# Fitting an Antibody to a HicA Toxin

How does an antibody hold a surface where positive charge sits beside hydrocarbon? On this bacterial addiction module toxin of the HicA family, a helix mixes arginine and lysine with leucine and valine, with a strand and loops nearby. Covering nonpolar groups is generally favorable, but taking water away from charged ones has a cost.

The target sequence: MSKPRSMTPRKLLRLLVGAGFVVQRQKGSHTILKHPESGRYVVVPMHPRDLPKGTLHDILKNAGLNKH

The starting antibody Fv: VH: QVQLVQSGAEVKKPGSSVKVSCKASGYTFAPSDSSWVRQAPGQGLEYLGIIDLNGGETNYNEKFKGRVTITADKSTSTAYMELSSLRSEDTAVYYCAREIFIIYEKGPGLDVWGQGTMVTVSS VL: DVVMTQSPLSLPVTLGQPASISCRSSQSLLNEFGVTFFYWFQQRPGQSPRRLIYKVSNRDSGVPDRFSGSGSGTDFTLKISRVEAEDVGVYYCMQLQDDYATFGQGTKLEIK

Modelled complex:
Amino acid sequence: MSKPRSMTPRKLLRLLVGAGFVVQRQKGSHTILKHPESGRYVVVPMHPRDLPKGTLHDILKNAGLNKH
Amino acid sequence: QVQLVQSGAEVKKPGSSVKVSCKASGYTFAPSDSSWVRQAPGQGLEYLGIIDLNGGETNYNEKFKGRVTITADKSTSTAYMELSSLRSEDTAVYYCAREIFIIYEKGPGLDVWGQGTMVTVSS
Amino acid sequence: DVVMTQSPLSLPVTLGQPASISCRSSQSLLNEFGVTFFYWFQQRPGQSPRRLIYKVSNRDSGVPDRFSGSGSGTDFTLKISRVEAEDVGVYYCMQLQDDYATFGQGTKLEIK
């Protein structure tokens, strides 16, 4: 069964850093990352639970990690 | 610059519980976790579980589920691992480890380890 | 669970000679985003484990360049180009997926 992805903010940060993003700063409840080669910026809301599905999708898309 | 300092060695009787603390310092910018790993004398590394320090979600090794409880106090950057119903085979060094996301040079995955806490279970 | 199998478990090496340690996983460690969370740790006698290599091939800061990691999918290798006395210890591979780590059995490196 194909399911929507579900990720906590920390798991998403691990993925983003693993893909080459660098944490720039934390502003309020948000963590800001930049990929030094592509210049892409992403902002991760640091909610205590899984990210809303649409939010996760948008962050992955902005990061260039939307594989299908 | 990030350090994990664990509580001191413990000697326990079978059937009792132990609670090991792990306090982080020097960490300010990214969410973190606390993983726990043990090593019996002369043996390899065995993963116990993890707590997400942001939301409190845990994931435990099934071998220890029911006996292990991992908790955290976010305000003090301290995580705790409690193991109940102790037996002699639980004699081991217990480590905490964290994944630290910083601006430079650290990649993901258990990059910082505590000094270890020896727990001896004997009658 | 993902089973990590190291070979050899005991590795006596002459000073200055190369050493190689293999680790195989029971399933592919390449995730859907093309990232592999695979690691090598060193544990010197009486010390905590120290991460050497993250993401298959990236050396941590302060790790000598004689250490290198390689591999993909299910097969991974740690190489030491010229073994030095301070390299004595136990080496562990580790995978980390879905907040659950599993370790190989360890490879004890000794100077013969």
């Amino acid at each position: 069964m194909s399911k929507p992805r579900s990720m906590t903010p920390r798991k998403l940060l691990r993925l983003l850093v693993g893909a080459g993003f660098v944490v720039q700063r934390q502003k309020g409840s948000h963590t800001i990352l930049k990929h030094p080669e592509s210049g892409r910026y992403v902002v991760v809301p640091m909610h205590p639970r899984d990210l809303p599905k649409g939010t996760l999708h948008d962050i992955l898309k902005n990061a260039g990690l939307n594989k299908h | 610059q990030v350090q994990l300092v664990q509580s001191g060695a413990e000697v326990k009787k079978p059937g009792s519980s132990v609670k090991v603390s792990c306090k982080a310092s020097g960490y300010t910018f990214a969410p973190s976790d606390s993983s726990w790993v043990r090593q019996a004398p002369g043996q390899g590394l065995e993963y116990l579980g993890i707590i997400d320090l942001n939301g409190g979600e845990t994931n435990y090794n099934e071998k220890f589920k029911g006996r292990v409880t991992i908790t955290a106090d976010k305000s003090t950057s301290t995580a705790y691992m409690e193991l109940s119903s102790l037996r002699s085979e639980d004699t081991a060094v217990y480590y905490c480890a964290r994944e630290i996301f910083i601006i430079y040079e650290k990649g993901p995955g258990l990059d910082v380890w505590g000094q270890g806490t020896m727990v001896t279970v004997s009658s | 669970d993902v089973v990590m199998t190291q070979s050899p478990l005991s590795l006596p090496v002459t000073l200055g000679q190369p050493a190689s340690i293999s680790c195989r996983s029971s399933q592919s460690l390449l995730n859907e985003f093309g990232v592999t969370f695979f690691y090598w740790f060193q544990q010197r006698p009486g010390q905590s484990p120290r991460r050497l290599i993250y993401k298959v091939s990236n050396r941590d800061s302060g790790v000598p360049d004689r250490f290198s990691g390689s591999g993909s999918g299910t097969d991974f290798t740690l190489k030491i180009s010229r073994v030095e006395a301070e390299d004595v210890g136990v080496y562990y591979c580790m995978q980390l997926q879905d907040d659950y780590a599993t370790f190989g059995q360890g490879t004890k490196l000794e100077i013969k």

Every structure here is a prediction, and every effect comes from a computed assessment of the interface rather than a measurement. Numbering is sequential along each chain, without an antibody numbering scheme. Each mutant is made from, and compared with, the best design so far, called the reference.

## The helix and its flanks

Is heavy-chain P108M with light-chain D99S an upgrade over the starting reference? No, it is a large predicted downgrade. In the reference, heavy-chain Pro108 in CDR-H3 rests against target Arg14 and Gly18, while light-chain Asp99 in CDR-L3 forms salt bridges with target Arg10, Lys11 and Arg14. The mutant cannot be placed reliably on the target. Losing the acid is a plausible cause, though the longer methionine may also fit poorly.

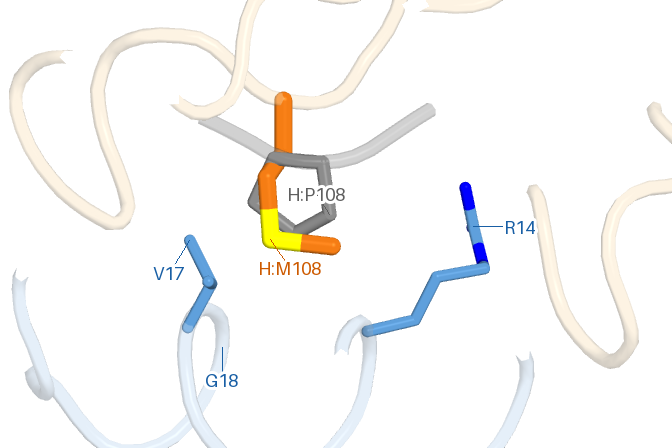
Heavy-chain P108M, with the old side chain gray, the new one orange, and target Arg14, Val17 and Gly18 blue. Throughout, dashed lines are the polar contacts of just the one model drawn; some don't hold up in repeat predictions, and the text doesn't count them.

Would heavy-chain I103P with light-chain F33Y compromise the antibody's hold? Unlikely; the hold is predicted to tighten. Heavy-chain residue 103 shifts from target Gln24 to Val23, and heavy-chain Tyr104 gains a backbone hydrogen bond to that valine and contact with that glutamine. Heavy-chain Pro108 also reaches target Val17. In CDR-L1, the new tyrosine keeps target Leu15, Leu60 and Leu65 while trading Met7 for Lys67. Proline may shape CDR-H3 to meet the strand, but neither edit is isolated. Both enter the reference.

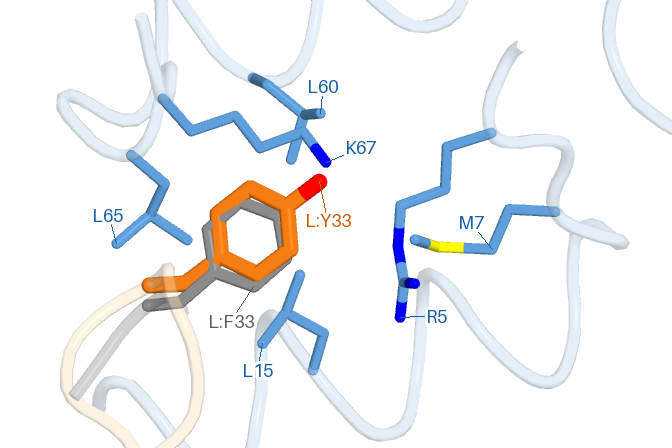
Light-chain F33Y among target Met7, Leu15, Leu60, Leu65 and Lys67.

What happens to binding with heavy-chain D33A and G107A? It is predicted to rise, and both edits carry forward. In CDR-H1, heavy-chain Ala33 still touches target Arg10 but gives up the aspartate's salt bridges to Arg10 and Arg14. Heavy-chain residue 107 only grazes target Val17 either way. The contacts do not explain the gain.

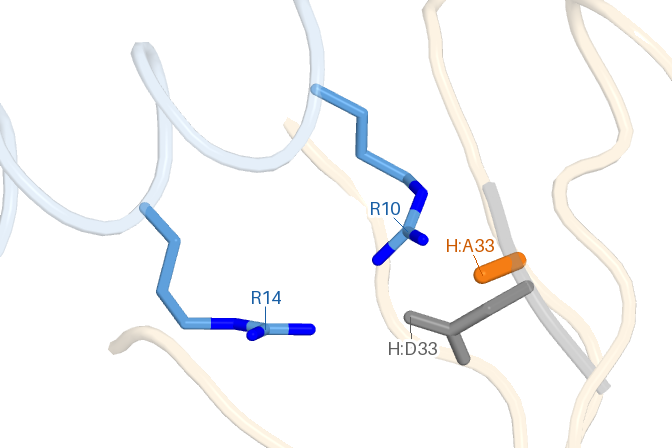
Heavy-chain D33A beside target Arg10 and Arg14.

## Around CDR-H2

True or false: the mutant with heavy-chain S32E and E57T binds less tightly than the reference? False; predicted binding is roughly equal, and neither edit is kept. Heavy-chain residue 32 hardly meets target Arg10 as serine or glutamate. Threonine at heavy-chain 57 removes a negative charge near target Asp50 but finds no steady partner, suggesting that the repulsion costs little.

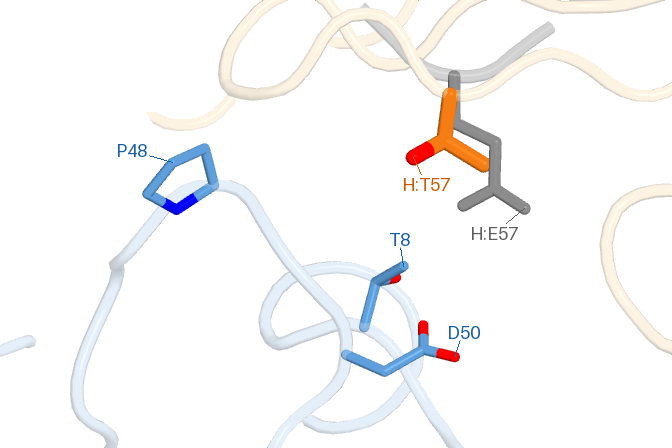
Heavy-chain E57T with target Thr8, Pro48 and Asp50.

Does heavy-chain D52Y with light-chain E32D improve on the reference? No, computed binding falls sharply. In the reference, heavy-chain Asp52 pairs with target Arg10, while light-chain Glu32 pairs with target Arg5 and touches Lys67. The mutant has no trustworthy bound structure. Replacing an acid with a bulky ring seems more disruptive than shortening one, but this pair cannot settle the blame.

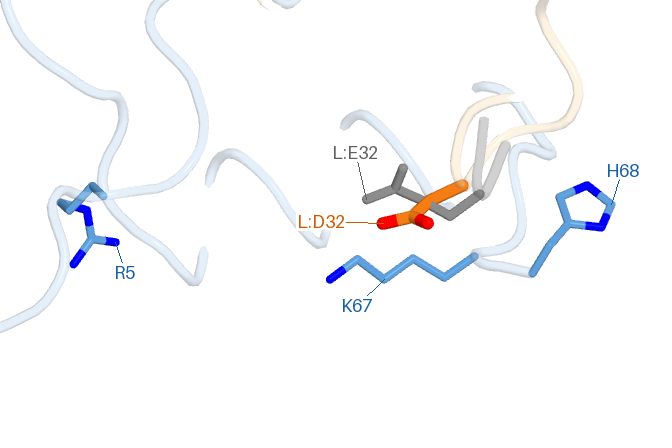
Light-chain E32D with target Arg5, Lys67 and His68.

Would heavy-chain G55A loosen the hold? Unlikely; the modelled hold stays about the same. The glycine skims target Pro48, whereas alanine lies against target Thr8, which also gains a hydrogen bond with heavy-chain Asp52. These additions apparently count for little, and the reference stands.

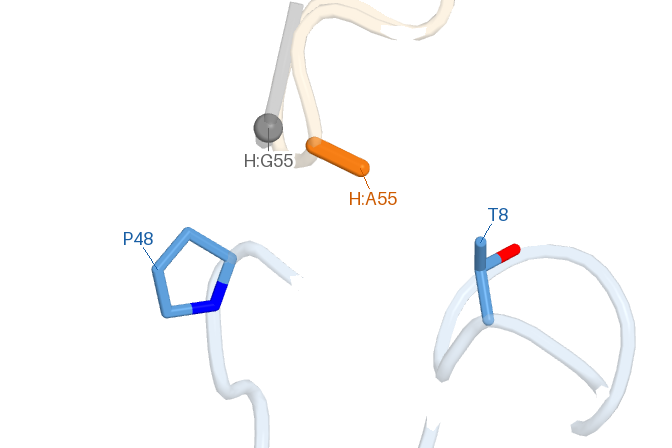
Heavy-chain G55A near target Thr8 and Pro48.

## Around the CDR3 loops

What happens to binding with heavy-chain I50H and Y104L? It is expected to stay put, so neither edit is kept. Heavy-chain residue 50 in CDR-H2 remains at the fringe of target Arg10. Leucine at heavy-chain 104 preserves both the backbone hydrogen bond to target Val23 and the contact with Gln24, which suggests that the aromatic ring is dispensable.

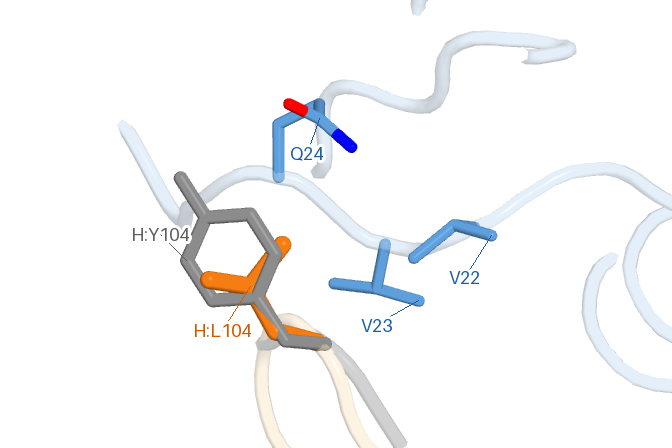
Heavy-chain Y104L alongside target Val22, Val23 and Gln24.

True or false: heavy-chain E99T with light-chain D98F weakens binding? True, and by a wide predicted margin. Heavy-chain Glu99 in CDR-H3 forms salt bridges with target Arg10 and Arg14, whereas light-chain Asp98 only brushes target Lys11 and Arg14. The mutant's placement is too uncertain to read. The missing glutamate is the likelier cause, although both edits remove negative charge near the basic helix.

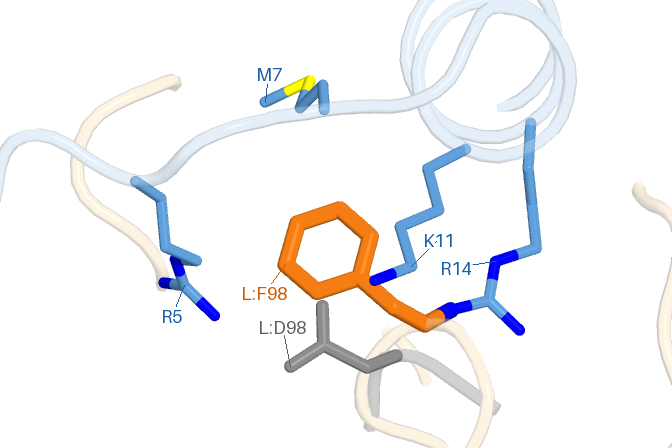
Light-chain D98F with target Arg5, Met7, Lys11 and Arg14.

Is heavy-chain K106W with light-chain D99W an upgrade? No, it is a steep downgrade in predicted binding. The heavy-chain tryptophan lies against target Arg14 and Val17, where lysine scarcely reached Val17 and Val22. New hydrogen bonds also reach the target backbone at Met46 and His68. But light-chain Trp99, though still touching target Lys11, loses the salt bridges to Arg10, Lys11 and Arg14. Both serine and tryptophan here accompany large losses, which points to the charge, although neither is tested alone.

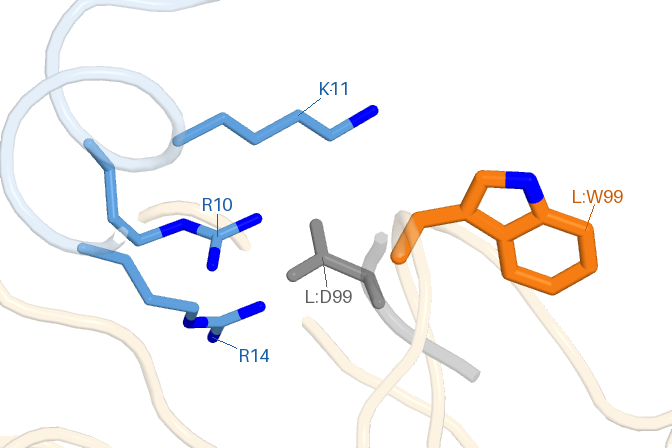
Light-chain D99W facing target Arg10, Lys11 and Arg14.

## The rim and the leucine patch

Would light-chain E32S compromise the hold? Probably not; predicted binding barely moves, and the reference stays. Serine gives up the salt bridge to target Arg5 and only skirts Lys67 and His68. This acid therefore looks optional, which casts more suspicion on heavy-chain D52Y in the earlier pair.

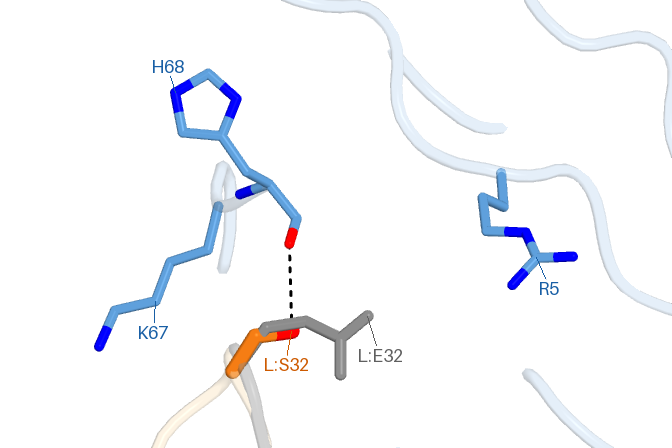
Light-chain E32S with target Arg5, Lys67 and His68.

What does heavy-chain E57L do to binding? The prediction is little change, and the edit is set aside. Leucine removes the like charge near target Asp50 and makes only glancing contact with Thr8. As with threonine, relieving that repulsion seems to buy little.

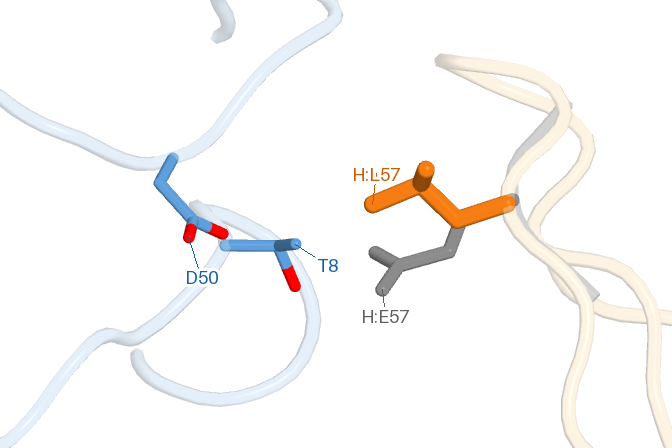
Heavy-chain E57L near target Thr8 and Asp50.

True or false: the mutant with light-chain Y33Q and L96W binds less tightly? True, its computed binding is weaker. Light-chain Tyr33 covers target Leu15, Leu60 and Leu65, but glutamine retains only Leu15, and light-chain Glu32 loses contact with target Lys67. Light-chain residue 96 meets target Arg14 as either leucine or tryptophan. A flexible amide probably suits the leucines less well than a ring, though the added bulk of tryptophan may contribute.

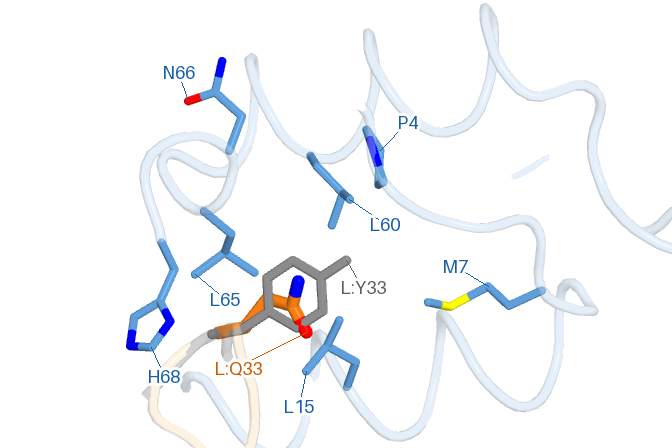
Light-chain Y33Q with target Leu15, Leu60 and Leu65.

Is light-chain E32Y a step up? No, it is a predicted sideways move and is not kept. Tyrosine exchanges the glutamate's contacts with target Arg5 and Lys67 for packing against Ser2 and Lys3, while light-chain Tyr33 picks up target Pro4. This rim position appears to accept quite different chemistries.

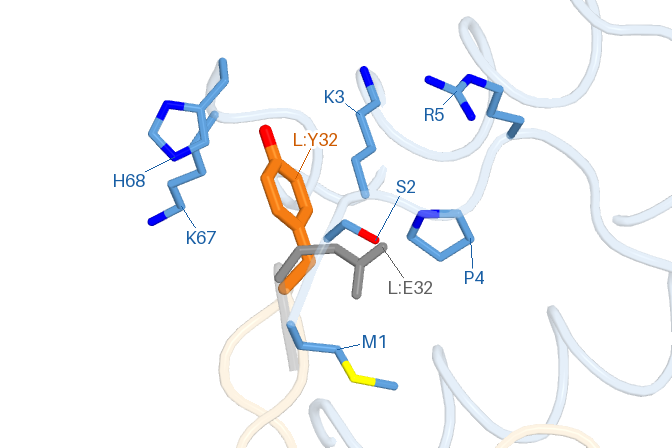
Light-chain E32Y with target Ser2, Lys3, Pro4, Arg5 and Lys67.

## Along the target strand

Would heavy-chain Y104G compromise the hold? Unlikely; the modelled hold tightens, and this mutant becomes the reference. Glycine loses the packing against target Gln24 but keeps the backbone hydrogen bond to Val23. That valine gains a backbone hydrogen bond with heavy-chain Glu105 and packing from heavy-chain Phe101 and Glu105. Glycine's flexibility may let the loop settle along the strand, outweighing contacts lost elsewhere with target Gln26, Leu65 and Leu15.

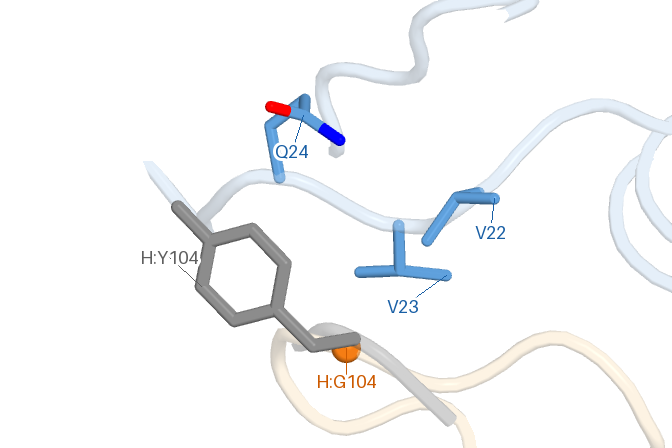
Heavy-chain Y104G alongside target Val22, Val23 and Gln24.

What happens to binding with heavy-chain P103V and light-chain Y33F? It is predicted to stay level, leaving the reference unchanged. Valine touches target Gln24, as proline does in this reference. Phenylalanine keeps target Leu15 and Leu60 and swaps Lys67 for Leu65, while light-chain Val35 regains target Leu15. However, target Val23 loses its packing with heavy-chain Phe101 and its hydrogen bond with heavy-chain Glu105. The gains and losses may cancel.

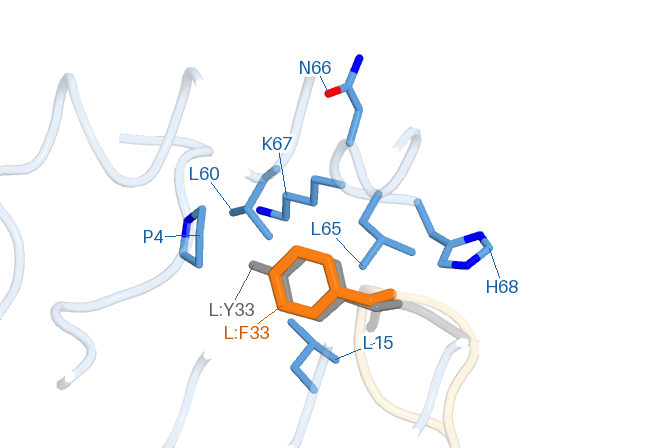
Light-chain Y33F among target Leu15, Leu60, Leu65 and Lys67.

## The whole interface

The best design of the series carries heavy-chain D33A, I103P, Y104G and G107A with light-chain F33Y. Its interface is confidently modelled, and its predicted binding is far better than that of the start.

Its sequence: VH: QVQLVQSGAEVKKPGSSVKVSCKASGYTFAPSASSWVRQAPGQGLEYLGIIDLNGGETNYNEKFKGRVTITADKSTSTAYMELSSLRSEDTAVYYCAREIFIPGEKAPGLDVWGQGTMVTVSS VL: DVVMTQSPLSLPVTLGQPASISCRSSQSLLNEYGVTFFYWFQQRPGQSPRRLIYKVSNRDSGVPDRFSGSGSGTDFTLKISRVEAEDVGVYYCMQLQDDYATFGQGTKLEIK

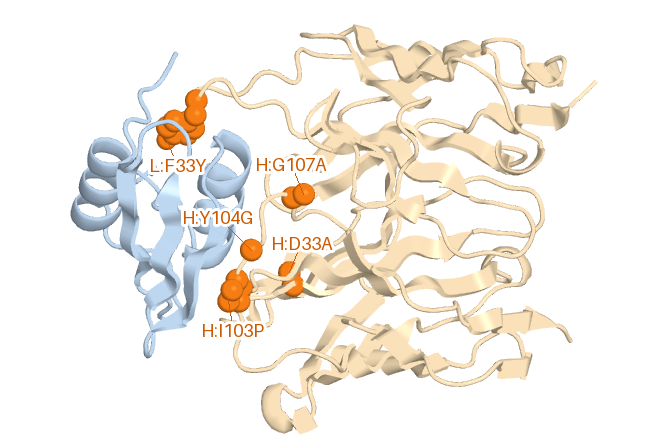
The whole final complex, with the target pale blue, the antibody pale orange, and side chains that differ from the start as orange spheres.

So what does this target want? The predictions favor acids at heavy-chain 52 and 99 and light-chain 99, facing the cluster of target Arg10, Lys11 and Arg14. Every mutant lacking one of these fares far worse, though each carries a second edit, so neutral replacements there are best avoided. Placement seems to matter more than total charge, since alanine serves at heavy-chain 33, and removing the acid at heavy-chain 57 or light-chain 32 changes little.

Around that charged center, the predictions favor an aromatic ring over glutamine at light-chain 33, against the target's leucines. Heavy-chain Phe101, never varied, packs across helix and strand. Beside it, they favor a CDR-H3 whose backbone can pair with target Val23, with proline or possibly valine at heavy-chain 103 and glycine in preference to a bulky side chain at heavy-chain 104.